Q: How does a binder grip a surface where positively charged side chains sit beside hydrophobic ones and exposed backbone? That is the problem at this site on a DUF6884 domain-containing protein from Bacillales.

The target sequence is: MKRLCIVPCGARKIWDKYPDAGPTRADEAYISPFGKACRRYAARFFDRWVILSAKYGFLLPDDIVPENYDLAFDSKRPGIISTRQLQAQMKAKELDTVSEIVVLGGKKHRRVVTAVFGDGYTYRFPLSDCKGIGYMLQRLNQAVMEGKELDGESARGGFCEPPLGSR

The starting minibinder, 82 residues long, is: NELEKEIEETKKEIEETIKQIKQLLEDFKIDMEDINDPKDPEYQDPENVKSLIKYYKQMIKFKEEYLAELKEKLEKLLKERQ

Here is the predicted structure of the unmutated complex.
Amino acid sequence: MKRLCIVPCGARKIWDKYPDAGPTRADEAYISPFGKACRRYAARFFDRWVILSAKYGFLLPDDIVPENYDLAFDSKRPGIISTRQLQAQMKAKELDTVSEIVVLGGKKHRRVVTAVFGDGYTYRFPLSDCKGIGYMLQRLNQAVMEGKELDGESARGGFCEPPLGSR
Amino acid sequence: NELEKEIEETKKEIEETIKQIKQLLEDFKIDMEDINDPKDPEYQDPENVKSLIKYYKQMIKFKEEYLAELKEKLEKLLKERQ
């Protein structure tokens, strides 16, 4: 019954806009619109959620990101967090106490998460069939507006194509 | 009185809608900057670029149309108060 939502961070950070911001909470440090939509979704539907950072690993919403950085999981640069480090964080932050893991990141994030957690979990990837980030944004924002978590069946049965923010 | 209450509620909805449009425009700017920044290859994918532009244009259009409707409603309510 316990569930975890894992969300991407995105390339843009608060220091790109506010260079003097200083150390910042993880839930405020990442300013990319897709990451923001993922965090809004996670906070709406999950008691437990984390941001996955290529540098810092699993970040709880109130964990501190100390400074700007430029790393992605598909980088050929040093400093990318290892599977072993992520597994240590999984245990230290008690993320291994869940039975279901919902991943909102792309293919690279899905691969990292399944490698770290392994076979003992139910995985869901509600954005994996979207043909672009714009469709992912639409799906996430519609789910939050309607108060209805994505699980594929509800999206098929009652999907409203136009955004309803005007109402 | 009910007319004054409706005027105030309409004004508040106008303010909120303007705030939402400003946030959408800021988000669009950030995503367009990511499209022009070679650091993230996902933003070089034509389907991602196309879907992002489509998403923002549609959302902004819906919000601007709603704002126009609210302003027209407020104008009518203020004439009724005369």
């Amino acid at each position: 019954m316990k569930r975890l939502c894992i969300v991407p961070c995105g390339a843009r950070k608060i220091w790109d806009k506010y260079p003097d911001a200083g150390p910042t909470r993880a839930d405020e440090a990442y300013i990319s619109p897709f990451g923001k939509a993922c965090r809004r979704y996670a906070a709406r539907f999950f008691d437990r959620w984390v941001i996955l950072s290529a540098k810092y690993g699993f970040l709880l919403p109130d964990d501190i990101v100390p400074e700007n950085y430029d790393l992605a999981f598909d980088s050929k640069r040093p400093g990318i967090i290892s599977t072993r480090q992520l597994q240590a964080q999984m245990k230290a932050k008690e993320l291994d106490t869940v039975s279901e893991i919902v991943v909102l990141g792309g293919k690279k994030h899905r691969r990292v998460v399944t490698a770290v957690f392994g076979d003992g979990y139910t995985y869901r990837f509600p954005l994996s069939d979207c043909k672009g980030i714009g469709y992912m944004l639409q799906r996430l924002n519609q789910a939050v507006m309607e108060g209805k978590e994505l699980d594929g069946e509800s999206a098929r049965g009652g999907f409203c194509e136009p955004p309803l923010g005007s109402r | 009185n009910e007319l004054e209450k409706e005027i105030e509620e309409t004004k508040k909805e106008i303010e909120e809608t303007i705030k939402q449009i400003k946030q959408l425009l800021e988000d669009f700017k950030i995503d367009m900057e990511d499209i022009n920044d070679p650091k993230d290859p996902e933003y070089q994918d034509p389907e991602n670029v196309k879907s992002l532009i489509k998403y923002y244009k549609q959302m902004i259009k819906f919000k601007e149309e709603y704002l126009a409707e609210l302003k027209e409603k407020l104008e009518k309510l203020l004439k009724e108060r005369q």

A: Every structure and every shift in binding described here is a computed prediction, unconfirmed by measurement. On binder helix 1, E26, D27 and D34 form salt bridges with target K17, K36 and R12, while D27, I30 and D31 rest against target P33. On helix 2, N48 and S51 hydrogen-bond to the backbone around target I133, L52 meets that residue, and Y55 lies against target G134, L137 and Q138.

Q: With that as the working design, what do D27H and S51N do?

A: Predicted affinity decreases sharply. No reliable pose emerges, so the new contacts are unknown. Histidine gives up the negative charge that paired with target K36, and asparagine may be too large where serine met the backbone of target I133 and G134. Either change could be responsible.

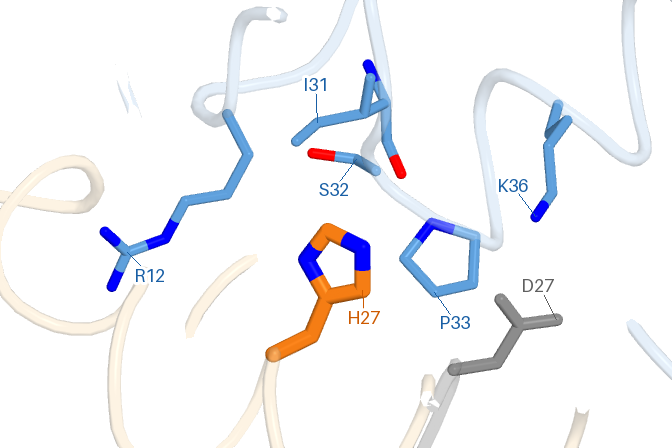
D27H is overlaid on the earlier pose, with the old side chain gray, the new one orange, and target residues including P33 and K36 blue. Here and below, any dashes link polar atoms that lie close in one sampled model; the text counts only contacts that most of the models share.

Q: What about E26K with E69F?

A: The modelled interface deteriorates badly, leaving no dependable pose. Binder E69, on helix 2, has no lasting target contact, so the likelier cause is E26K, which replaces the partner of target K17 with a like charge.

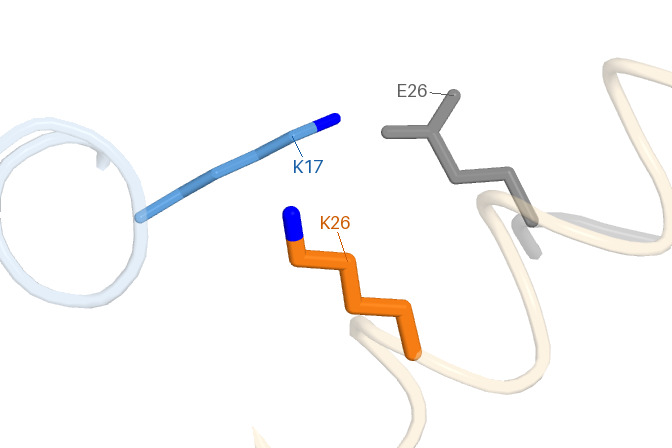
E26K is overlaid on the earlier pose beside target K17.

Q: And F62Y, on helix 2?

A: Predicted affinity decreases. Phenylalanine has no stable contact, whereas tyrosine hydrogen-bonds to target E161 and touches target P162. Other contacts appear too, but binder D27 loses its salt bridge to target K36, which may outweigh the gains.

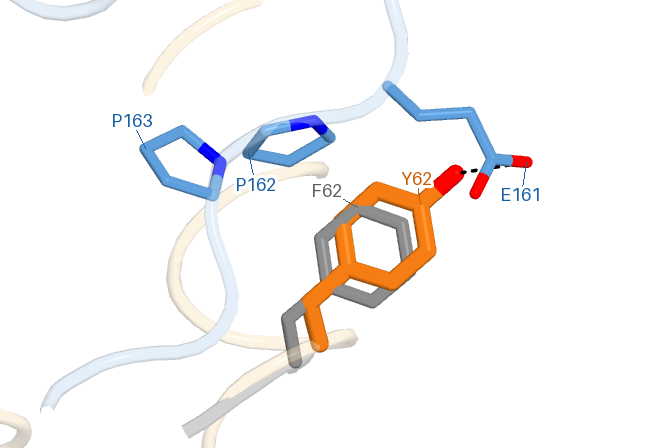
F62Y is shown with target E161, P162 and P163.

Q: How does D31R fare?

A: Predicted affinity decreases steeply. Aspartate sits against target P33, but the arginine variant cannot be placed with confidence. A long cation probably suits neither the available space nor this positively charged site.

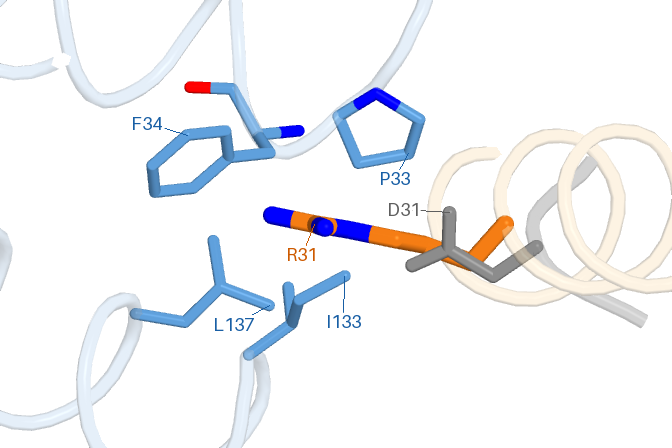
D31R is overlaid on the earlier pose near target P33, F34, I133 and L137.

Q: What happens with I30Q and D31I together?

A: The modelled interface deteriorates. Both positions still touch target P33, but position 30 loses target R12, and binder E26 loses its bridge to target K17. New contacts with target I133 and L137 apparently do not compensate, and the two changes cannot be judged separately.

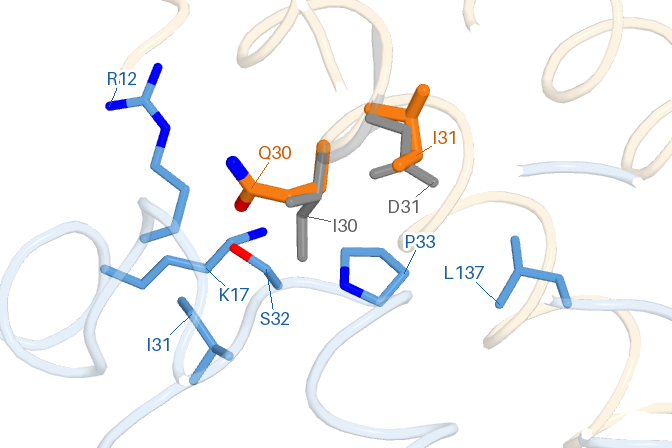
I30Q and D31I appear with target R12, K17 and P33.

Q: What does K63N do?

A: Predicted affinity decreases. Neither residue keeps a target contact, so contacts do not explain it. Asparagine's weaker preference for helices might unsettle helix 2.

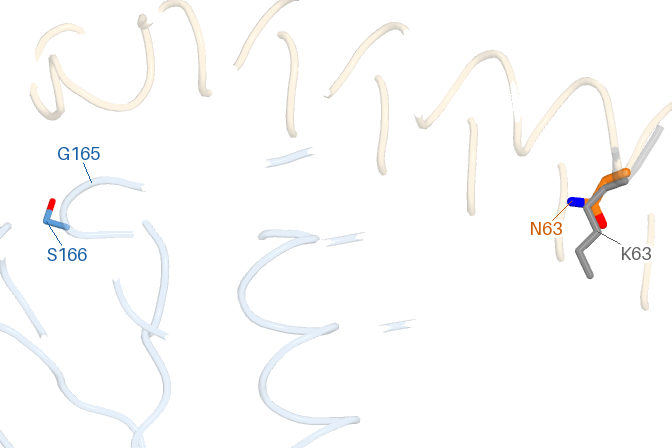
K63N is shown with target G165 and S166.

Q: And N48W?

A: The modelled interface deteriorates severely, and the pose becomes uncertain. Asparagine both touches target I133 and hydrogen-bonds to its backbone, a close polar fit that a bulky indole probably cannot reproduce.

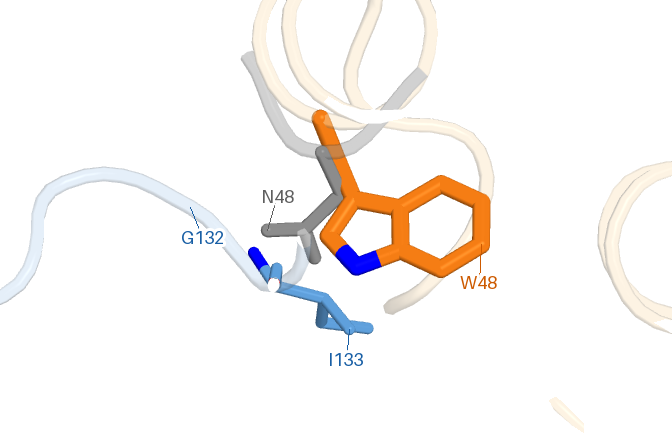
N48W is overlaid on the earlier pose by target G132 and I133.

Q: What about P41A, in the binder's loop?

A: Predicted affinity decreases. Proline only grazes target D74 and K108, and alanine holds no contact. Binder D27 also loses its bridge to target K36, perhaps an indirect effect of a looser loop.

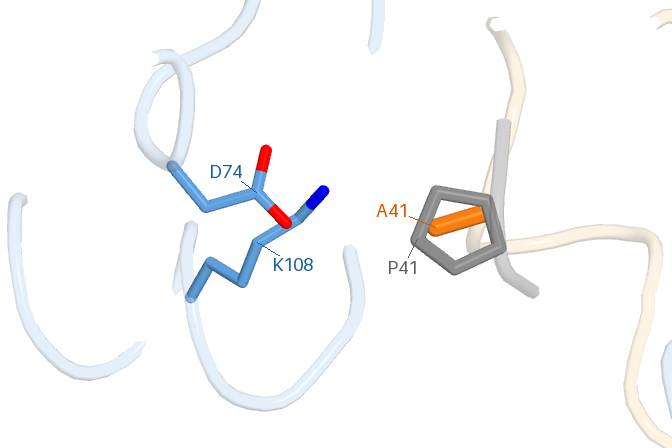
P41A appears with target D74 and K108.

Q: How does Y56V turn out?

A: The modelled interface deteriorates. This helix 2 tyrosine brushes target P33 and L137, and valine does not. The binder shifts, gaining a hydrogen bond to target S32 but losing the bridges to target K17 and K36, so the ring may help set the binding angle.

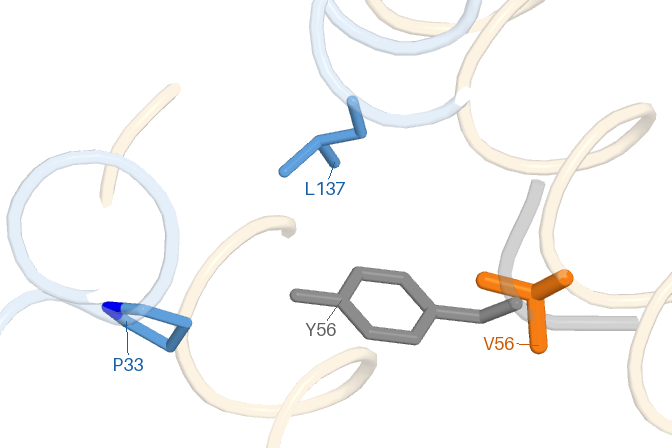
Y56V is shown with target P33 and L137.

Q: And P38G with K63R?

A: Predicted affinity is essentially unchanged. Neither loop position 38 nor position 63 engages the target before or after, although binder K39 moves near the like-charged target R12. The starting sequence remains the working design.

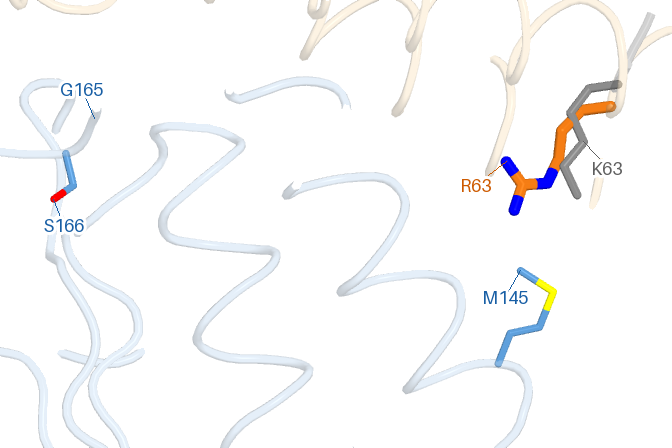
K63R appears with target M145, G165 and S166.

Q: What do Q23E and D34T do on helix 1?

A: The modelled interface improves, and this variant becomes the working design. Glutamine scarcely reaches target K36, whereas glutamate bridges to target K36 and R40. Threonine trades aspartate's salt bridge with target R12 for a hydrogen bond. The new charge pairs are a plausible cause, though neither change is isolated.

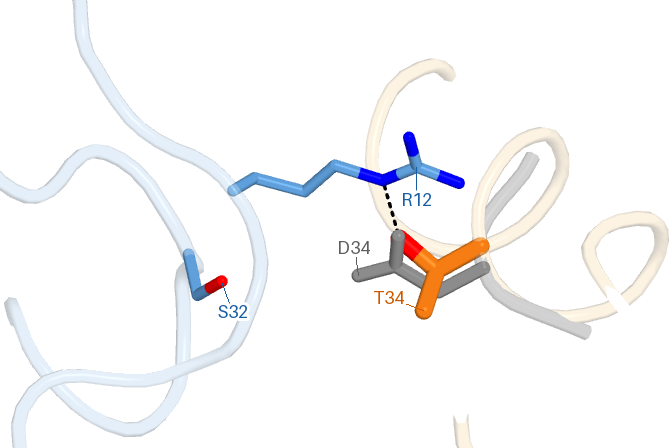
D34T is shown with target R12 and S32.

Q: What does L52I do on that background?

A: Predicted affinity increases, so I52 joins E23 and T34 in the working design. Both isomers lie against target I133, and binder D37 loses a bridge to target R12, so the contacts offer no clear explanation. Isoleucine's branching may simply fit better.

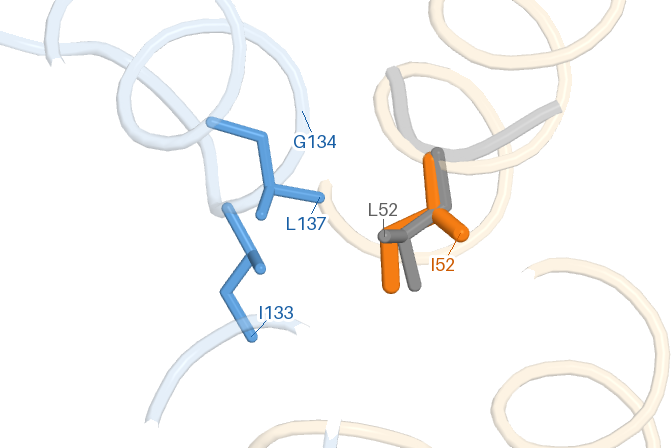
L52I appears with target I133, G134 and L137.

Q: And D40F with K61R?

A: The modelled interface holds about level, and neither change is kept. In the loop, phenylalanine retains aspartate's contact with target A11 and adds target R12, while position 61 on helix 2 stays out of contact. The bridge from binder D37 returns and other packing appears, with no evident net benefit.

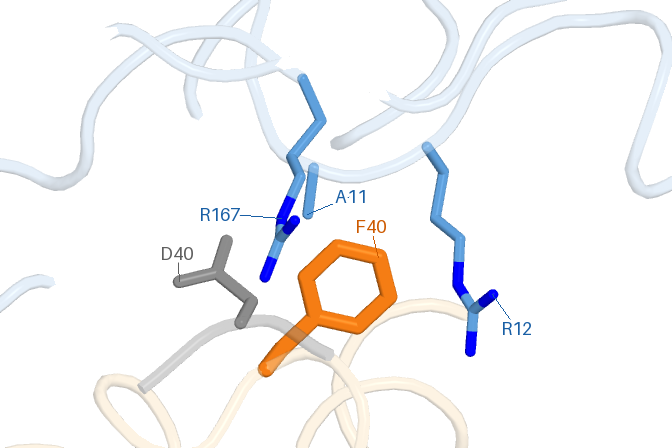
D40F is shown with target A11, R12 and R167.

Q: What about T34D with I52A?

A: Predicted affinity decreases greatly. Aspartate restores its bridge to target R12, but alanine only skims target I133 and G134, and binder E23 loses its bridges to target K36 and R40. Since the starting design tolerates D34, lost hydrophobic packing at position 52 is the likelier cause.

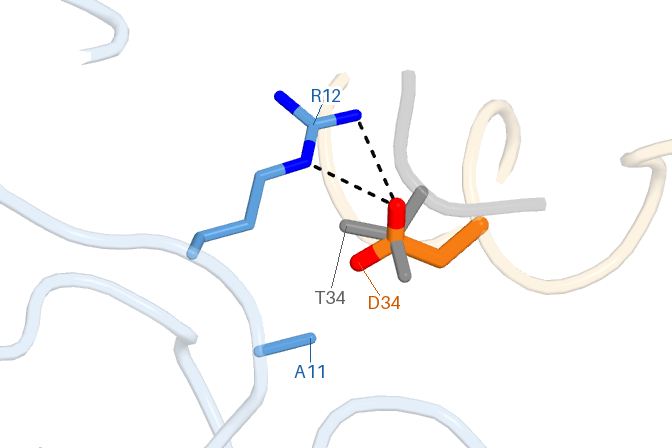
T34D appears with target A11 and R12.

Q: How do F62Y and Y66W fare together?

A: Predicted affinity stays about the same, so the working design stands. Neither original residue holds a target contact. Tyrosine now meets target P162, P163 and G165, with a hydrogen bond to the P163 backbone, and tryptophan grazes target S166 and R167. This end of the target may be too mobile to reward contact.

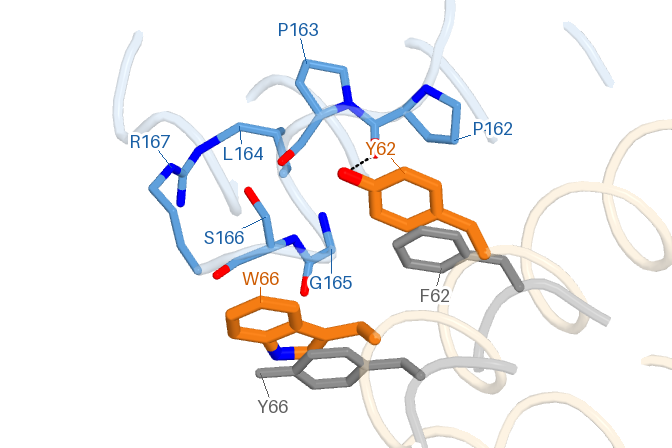
F62Y and Y66W are shown with target P162 through R167.

Q: What does D31H do?

A: The modelled interface deteriorates markedly. Histidine touches target P33 as aspartate does, but the binder moves and its E23 loses the bridge to target K36. Together with the arginine and isoleucine variants, this suggests that position 31 needs small size, negative charge or both.

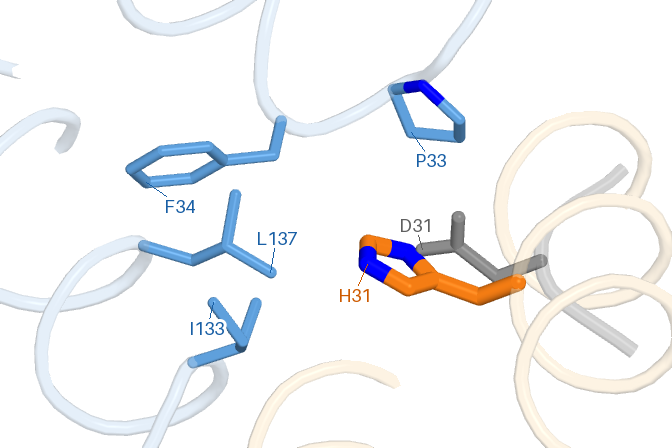
D31H appears with target P33, F34, I133 and L137.

Q: And Q58M with F62Y?

A: There is little difference in predicted affinity, and the pair is not kept. Both helix 2 positions gain contacts, methionine with target F159 and tyrosine with target E161 and P162, which again suggests that this stretch offers little.

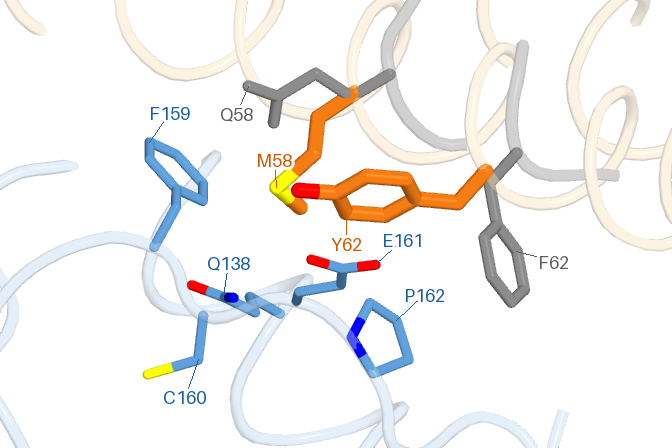
Q58M and F62Y are shown with target F159, E161 and P162.

Q: What about K61R with F62Y?

A: The modelled interface is much as before, and the working design stays. Neither position has a lasting target contact before or after. The contacts of binder Y62 thus vary between variants, which argues against a well-defined pocket for it.

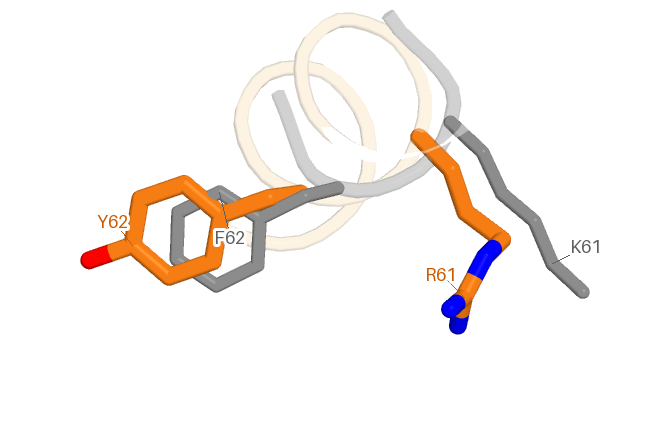
K61R and F62Y appear with no target residue near enough to draw.

Q: Which design comes out best overall?

A: The one carrying Q23E, D34T and L52I. Its predicted affinity increases greatly over the start, and its interface is modelled with confidence.

Its sequence is: NELEKEIEETKKEIEETIKQIKELLEDFKIDMETINDPKDPEYQDPENVKSIIKYYKQMIKFKEEYLAELKEKLEKLLKERQ

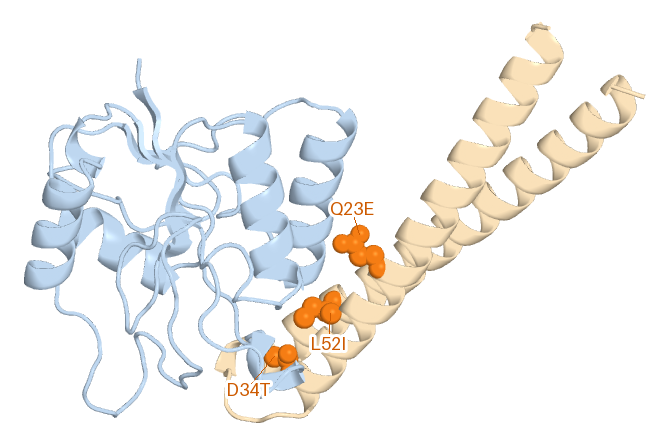
The final complex has the target in pale blue, the binder in pale orange, and side chains that differ from the start as orange spheres.

Q: So what does this target want from a binder?

A: The predictions favor an acidic helix 1, with E23 pairing with target K36 and R40, E26 with target K17, D27 with target K36, and E33 with target R12. Hydrophobic I30 and small, acidic D31 cover target P33, while threonine suffices at position 34. In the loop, D40 meets target A11 and Y43 meets target I133.

On helix 2, they favor compact polar residues, N48 and S51, for the backbone of target I133 and G134. Branched, hydrophobic I52 sits against target I133, and aromatic Y55 covers target L137 and Q138 while hydrogen-bonding to target N141.

They disfavor positive charge on the acidic face, bulk at binder positions 31 and 48, and probably a small residue at 52. Binder P41, Y56 and a long basic residue at 63 appear worth keeping despite little direct contact, whereas reaching for the target's C-terminal stretch brings no predicted gain.